A tyrosine stands on a surface helix of phosphoglycerate mutase, offering a binder both an aromatic face and a hydroxyl group. Around it lie a proline, several leucines and a glutamate. The target is the 2,3-diphosphoglycerate-dependent enzyme from Clostridia, and the binder is a 65-residue minibinder. All structures and binding effects here are computed, and none is measured.

Target sequence: MQKQTKIILIRHGQSLGNANHTMLGHTDLDLSPLGYLQAETTANYLKNEKIDEIYSSDLIRAYNTAVPHAKIRNLDIKISEKLREARIGEWENLSLEQIFEKWGREVYFIDWHQNFGTFEFPGGESIKGAGERFYNAVLEILTQNLGKTVLITAHAAVIRAFWGIISEISWENIASTLDFPSNASYSIAYFDGEKIIPESYSNDSHLIDIGITKPYTK

Starting binder: VFDDYPYSDFDFDEDYVLKALKNLVKGGYKSSDFSDTDKKILRYFKKKFKNNPEIRDLVEKLLKR

The two are predicted to dock like this:
Amino acid sequence: MQKQTKIILIRHGQSLGNANHTMLGHTDLDLSPLGYLQAETTANYLKNEKIDEIYSSDLIRAYNTAVPHAKIRNLDIKISEKLREARIGEWENLSLEQIFEKWGREVYFIDWHQNFGTFEFPGGESIKGAGERFYNAVLEILTQNLGKTVLITAHAAVIRAFWGIISEISWENIASTLDFPSNASYSIAYFDGEKIIPESYSNDSHLIDIGITKPYTK
Amino acid sequence: VFDDYPYSDFDFDEDYVLKALKNLVKGGYKSSDFSDTDKKILRYFKKKFKNNPEIRDLVEKLLKR
Repeated sequence: MQKQTKIILIRHGQSLGNANHTMLGHTDLDLSPLGYLQAETTANYLKNEKIDEIYSSDLIRAYNTAVPHAKIRNLDIKISEKLREARIGEWENLSLEQIFEKWGREVYFIDWHQNFGTFEFPGGESIKGAGERFYNAVLEILTQNLGKTVLITAHAAVIRAFWGIISEISWENIASTLDFPSNASYSIAYFDGEKIIPESYSNDSHLIDIGITKPYTK
Repeated sequence: VFDDYPYSDFDFDEDYVLKALKNLVKGGYKSSDFSDTDKKILRYFKKKFKNNPEIRDLVEKLLKR
């Protein structure tokens, strides 16, 4: 047990795009005021966890979610573009109404939500491709940090896809097995030098009093 | 609803809140971009850090119509 690497994965707090039901991939929109509160609340809840290294996507909503964790521990935040959300192509910065008008409700509710793991964004990444990119980035971080605890802030689709991979869930079954992680929720896994072993996914009970937020599915 | 009760028990870092407000102002966000919940949180920050005139001024700027 002493040689395991512990991973704490955090989905960024609510962004202004999340609050307005606007799709974000690589659009660099910041946290909402609620998102900042969520990020601070998660950092305070985890303040007694020993964290040796902190990594973040370079997108500002993920970076700003990592900031209170880094400040508590006097650590730097190591940034990686490989930790970004799925590139969502033509859906960037669109409202749900615009997506429904252009592609239809079925593409949004069936292809994107019900068939998440096999979905490919028009002009963007497939979920499989984004998930494998994120998995490989996390694995690289873990092999550089054996025996440590690493905190990583990142994004909804890549964390869900990653969790599907390490839980050995088929791509076609991710949507029926895992929800999207809540804003500012944390997930815990361990790396034993060979495999990444899931422990708990999207822990958000500490956010109940201030507001748990999830992607729009209506 | 977002009166002092749930937030008065949190030890928010003043520098983190100040940086957050500066980022929102720099991003050009205005009152119309914020939900009612967001506006209550902004007013709470102004109240909690009432001795910091920079926080007061930033919150007032973000809530200005």

At the start, the binder's first helix lies against that tyrosine, the target's Tyr36. Its second helix covers the target's Pro33 and Leu34, while its N-terminal loop reaches the target's Leu37, Glu40 and Lys71. Each candidate carries one edit and is compared with the template, the best design so far.

## Methionine at 29

The first candidate has methionine in place of Tyr29, a binder loop residue resting on the target's Leu16 and Leu29. The modelled interface is essentially unchanged, and the template stays. Methionine keeps only Leu16. Elsewhere in the binder, Phe34 loses that leucine and Asn23 gains a hydrogen bond to the target's Tyr36. A flexible nonpolar chain seems an adequate substitute for the ring.

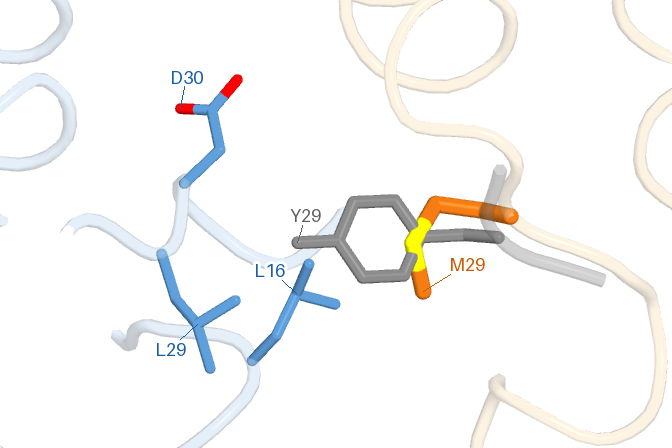
Methionine (orange) in place of Tyr29 (gray), with the target's Leu16, Leu29 and Asp30 in blue. Throughout, dashed lines are the polar contacts of just the one model drawn; some don't hold up in repeat predictions, and the text doesn't count them.

## Glutamate at 33

Next comes glutamate in place of Asp33, in a binder loop that grazes the target's Leu16 and Asn20. The modelled interface holds level, and the edit is dropped. Glutamate brushes the same pair, so the extra length apparently finds nothing useful.

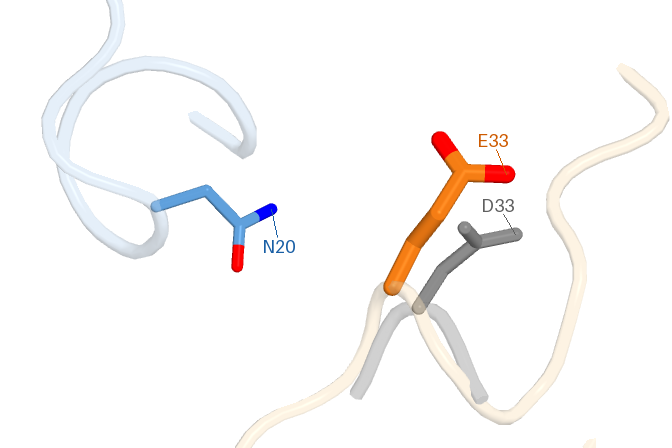
Glutamate in place of Asp33, near the target's Asn20.

## Arginine at 29

This candidate puts arginine in place of Tyr29, the ring against the target's Leu16 and Leu29. The modelled interface deteriorates, so tyrosine remains. Arginine retains only Leu16, just as methionine does. The difference probably lies in its charge, which is poorly suited to a leucine surface.

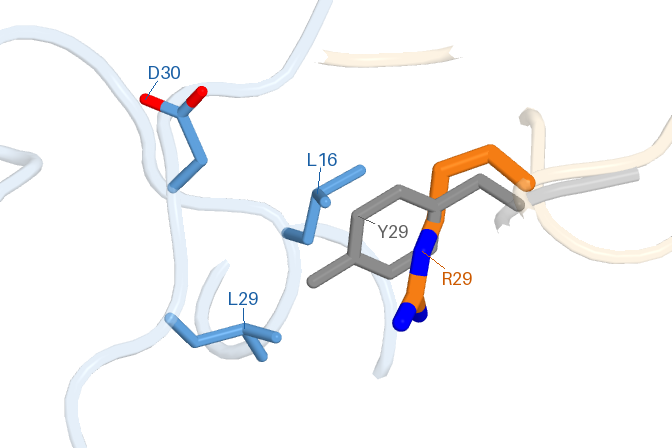
Arginine in place of Tyr29, beside the target's Leu16, Leu29 and Asp30.

## Tyrosine at 12

The binder's N-terminal loop receives tyrosine in place of Phe12, which lies against the target's Leu37 and Glu40. The modelled interface improves, and this candidate becomes the template. Tyrosine preserves both contacts and adds a hydrogen bond to the target's Thr41. The binder's Asn23 also bonds to the target's Tyr36, and its Phe45 settles on Leu37. The likely benefit is a polar partner gained with no sacrifice of ring packing.

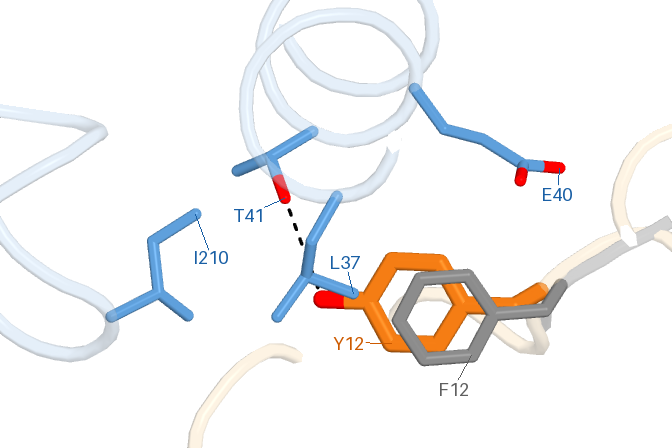
Tyrosine in place of Phe12, among the target's Leu37, Glu40, Thr41 and Ile210.

## Serine at 1

At the binder's tip, the edit is serine in place of Val1, which has no lasting contact with the target. Nothing much changes in the modelled interface, and valine stays. Serine finds no partner either, as one might expect at a free chain end.

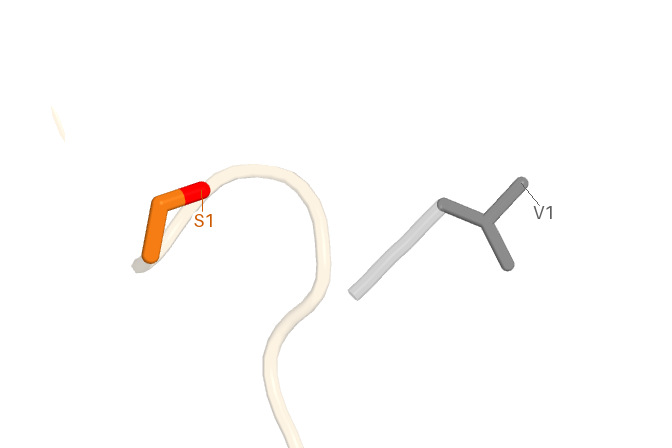
Serine in place of Val1, with the old binder laid onto the new pose and no target residue near enough to draw.

## Glutamine at 37

The second helix takes glutamine in place of Thr37, which only skims the target's Leu34. The modelled interface is comparable, and the template is kept. Glutamine brushes the target's Leu34 and Ile210, probably too lightly to matter.

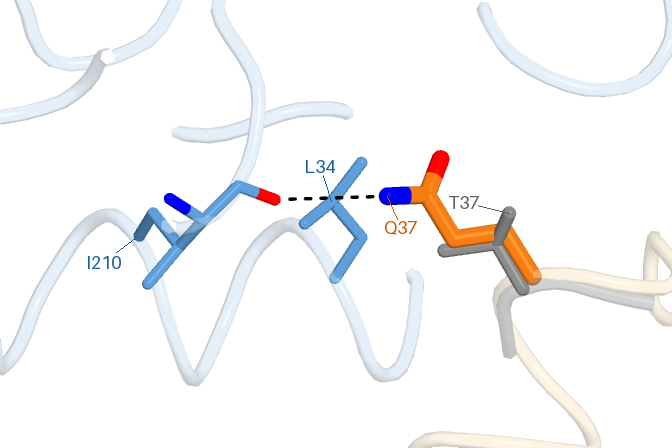
Glutamine in place of Thr37, near the target's Leu34 and Ile210.

## Methionine at 23

Here the first helix carries methionine in place of Asn23, whose amide hydrogen-bonds to the target's Tyr36. This time the modelled interface deteriorates, and asparagine is retained. Methionine reaches the target's Ile60 but gives up the bond. The new nonpolar contact apparently cannot make up for leaving the tyrosine without its polar partner.

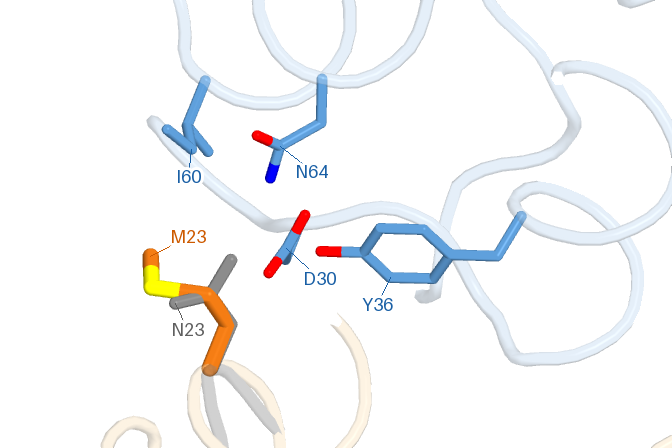
Methionine in place of Asn23, with the target's Asp30, Tyr36, Ile60 and Asn64.

## Leucine at 38

The next edit is leucine in place of Asp38. This second-helix aspartate sits against the target's Pro33 and hydrogen-bonds to the backbone of its Leu34. The modelled interface deteriorates sharply, and the candidate is discarded. No reliable binding pose emerges, so new contacts cannot be described. Backbone NH groups at the start of a helix need acceptors, and aspartate plausibly supplies one where leucine cannot.

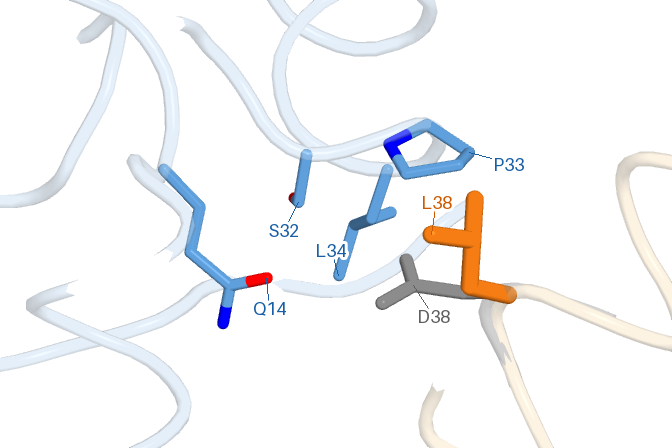
Leucine in place of Asp38, laid onto the earlier design's pose beside the target's Gln14, Ser32, Pro33 and Leu34.

## Valine at 41

One helical turn along comes valine in place of Ile41, which nestles among the target's Pro33, Leu34 and Leu37. The modelled interface improves, making this the new template. Valine keeps all three contacts. Elsewhere, the binder's Tyr5, Tyr12 and Leu24 gain packing against the target's Asp209, Thr41 and Leu16, respectively. Removing one carbon may let the binder seat more closely.

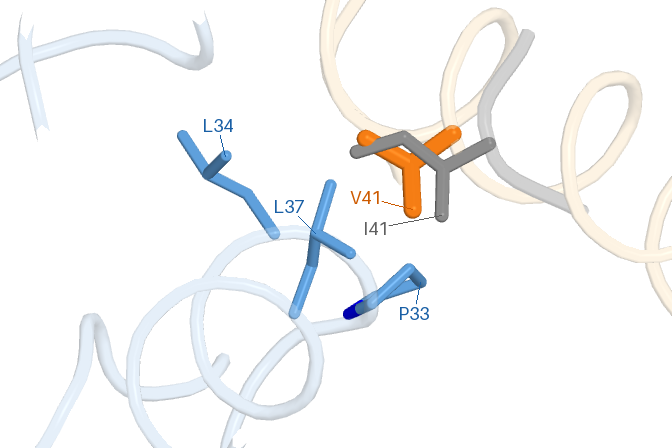
Valine in place of Ile41, against the target's Pro33, Leu34 and Leu37.

## Methionine at 19

In the first helix, this candidate has methionine in place of Lys19, which makes no consistent target contact. The modelled interface improves, and the edit joins the template. Methionine lies against the target's Val67, although the binder's Leu24 slips off the target's Leu16. An uncharged chain of similar length likely suits the valine better and extends the nonpolar contact.

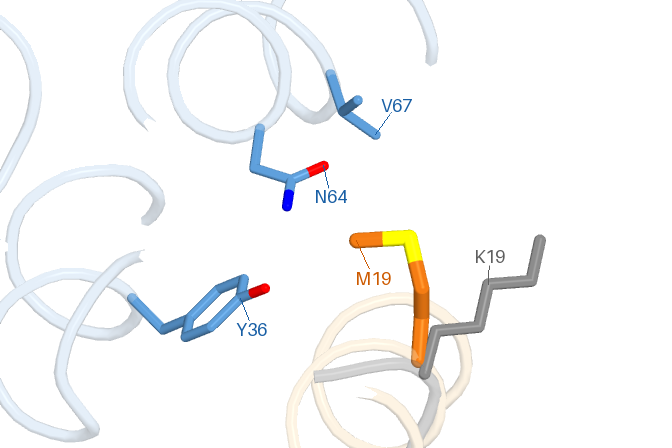
Methionine in place of Lys19, near the target's Tyr36, Asn64 and Val67.

## Isoleucine at 38

Now the edit is isoleucine in place of Asp38. In the current template, the aspartate touches the target's Pro33 and hydrogen-bonds to both its Ser32 and its Leu34 backbone. A large deterioration of the modelled interface follows, and aspartate stays. Isoleucine still meets Pro33 but forms neither bond. The binder's Thr37 also loses the target's Leu34, and its Asp11 loses a backbone hydrogen bond to the target's Asn44. Together with the leucine result, this suggests that nonpolar bulk cannot replace the aspartate's hydrogen bonds.

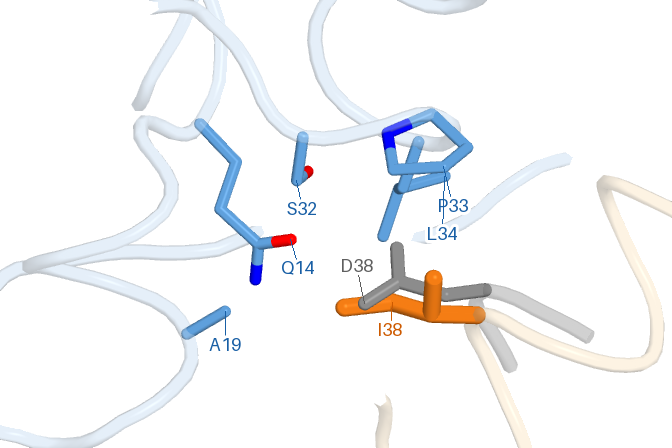
Isoleucine in place of Asp38, with the target's Gln14, Ala19, Ser32, Pro33 and Leu34.

## Lysine at 9

A charge reversal puts lysine in place of Asp9, a binder loop residue with no settled target contact. The modelled interface stays about the same, as does the template. Lysine only grazes the target's Asp209, and the bond from the binder's Asp11 to the target's Asn44 disappears. Opposite charges seem to offer little when they scarcely meet.

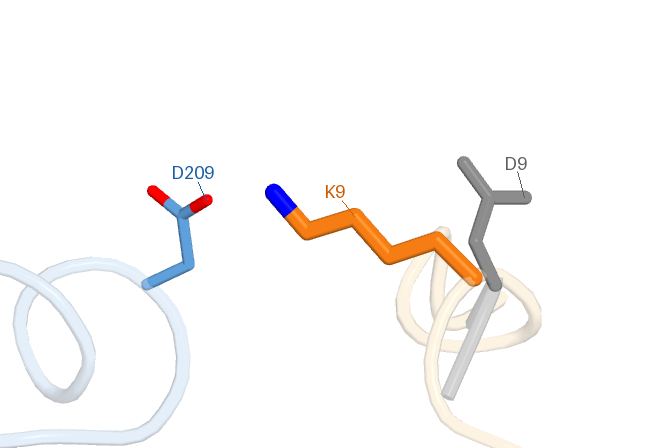
Lysine in place of Asp9, near the target's Asp209.

## Arginine at 12

This candidate has arginine in place of Tyr12, which contacts the target's Leu37, Glu40 and Thr41 and hydrogen-bonds to the last. The modelled interface is about even, so tyrosine is kept. Arginine retains Leu37, Glu40 and the hydrogen bond, and forms a salt bridge with Glu40. However, both it and the binder's Phe10 lack the earlier packing on Thr41, and the binder's Asp11 loses its bond to the target's Asn44. Gains and losses may cancel.

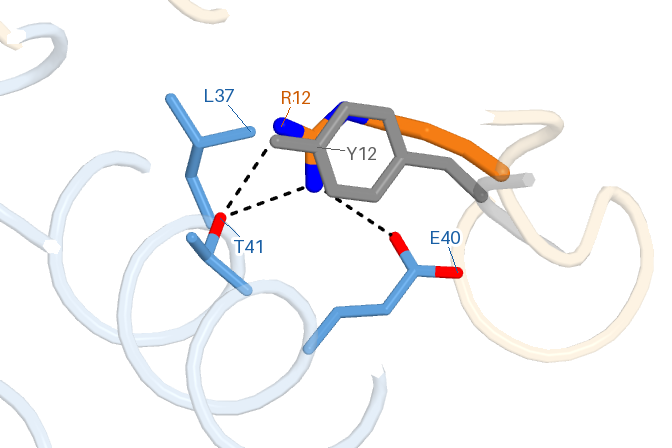
Arginine in place of Tyr12, beside the target's Leu37, Glu40 and Thr41.

## Asparagine at 10

The same loop receives asparagine in place of Phe10, whose ring leans on the target's Thr41 and Asn44. The modelled interface shows no clear change, and the edit is set aside. Asparagine makes no lasting contact, which suggests that the ring contributes little on this polar surface.

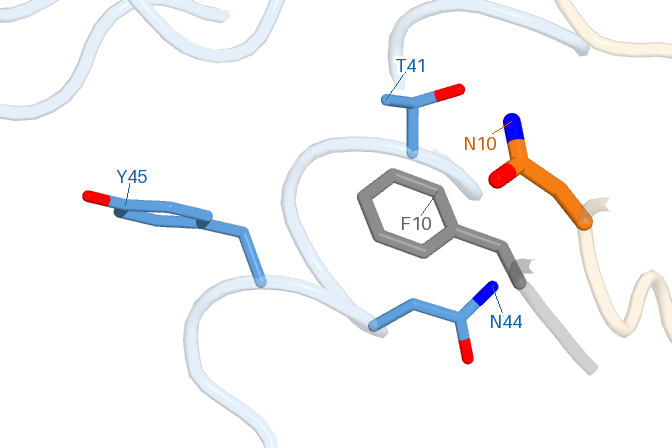
Asparagine in place of Phe10, near the target's Thr41, Asn44 and Tyr45.

## Aspartate at 45

In the second helix, the edit is aspartate in place of Phe45, which covers the target's Leu37. The modelled interface deteriorates, so phenylalanine remains. Aspartate has no stable target contact, and the binder's Tyr12 loses both its packing and its hydrogen bond with the target's Thr41. The ring probably shields the leucine while helping to position Tyr12.

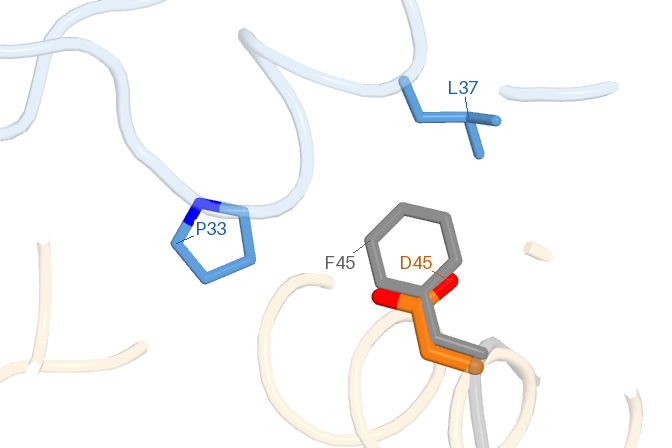
Aspartate in place of Phe45, with the target's Pro33 and Leu37.

## Isoleucine at 6

This candidate carries isoleucine in place of Pro6, a binder loop residue that makes no regular contact with the target. The modelled interface is little altered, and the template stands. Isoleucine also stays clear of the target. The binder's Leu24 regains the target's Leu16, a distant shift that the local contacts do not explain.

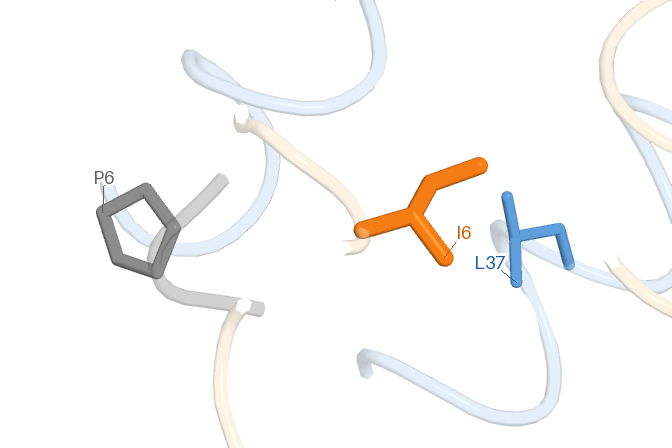
Isoleucine in place of Pro6, with the old binder laid onto the new pose and the target's Leu37 shown.

## What this target wants

The best design carries tyrosine in place of Phe12, valine in place of Ile41 and methionine in place of Lys19. Its modelled interface is greatly improved over the start, and the pose is predicted with confidence.

Final binder: VFDDYPYSDFDYDEDYVLMALKNLVKGGYKSSDFSDTDKKVLRYFKKKFKNNPEIRDLVEKLLKR

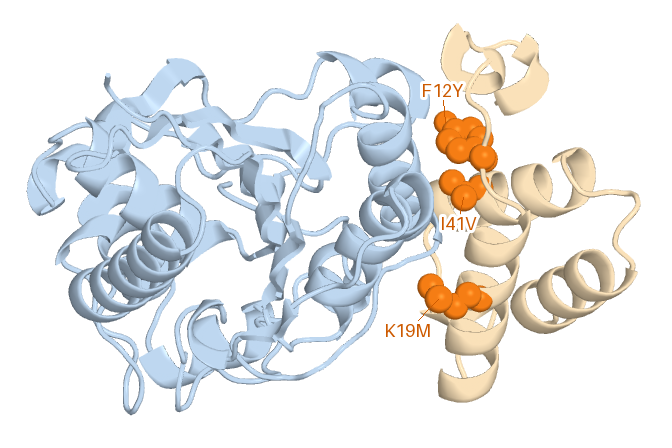
The final complex, with the target in pale blue, the binder in pale orange and the side chains that differ from the start as orange spheres.

The predictions favor nonpolar cover for the target's Pro33, Leu34 and Leu37, with a compact valine at binder position 41 and phenylalanine at 45. Methionine at 19 extends the contact to the target's Val67.

They also favor well-placed hydrogen bonds. Aspartate at binder position 38 engages the target's Ser32 and Leu34 backbone, and asparagine at 23 pairs with the target's Tyr36. Position 12 prefers a side chain that both packs and bonds to the target's Thr41, as tyrosine and arginine do. The binder's Tyr16, against the target's Tyr36, and its Asp13, salt-bridged to the target's Lys71, appear in both the starting and final interfaces but are untested.

The predictions argue against nonpolar replacements at binder position 23 and especially 38, and against arginine at 29 or aspartate at 45, where the charge would face target leucines. The edits tried at positions 1, 6, 9, 10, 33 and 37 make little predicted difference.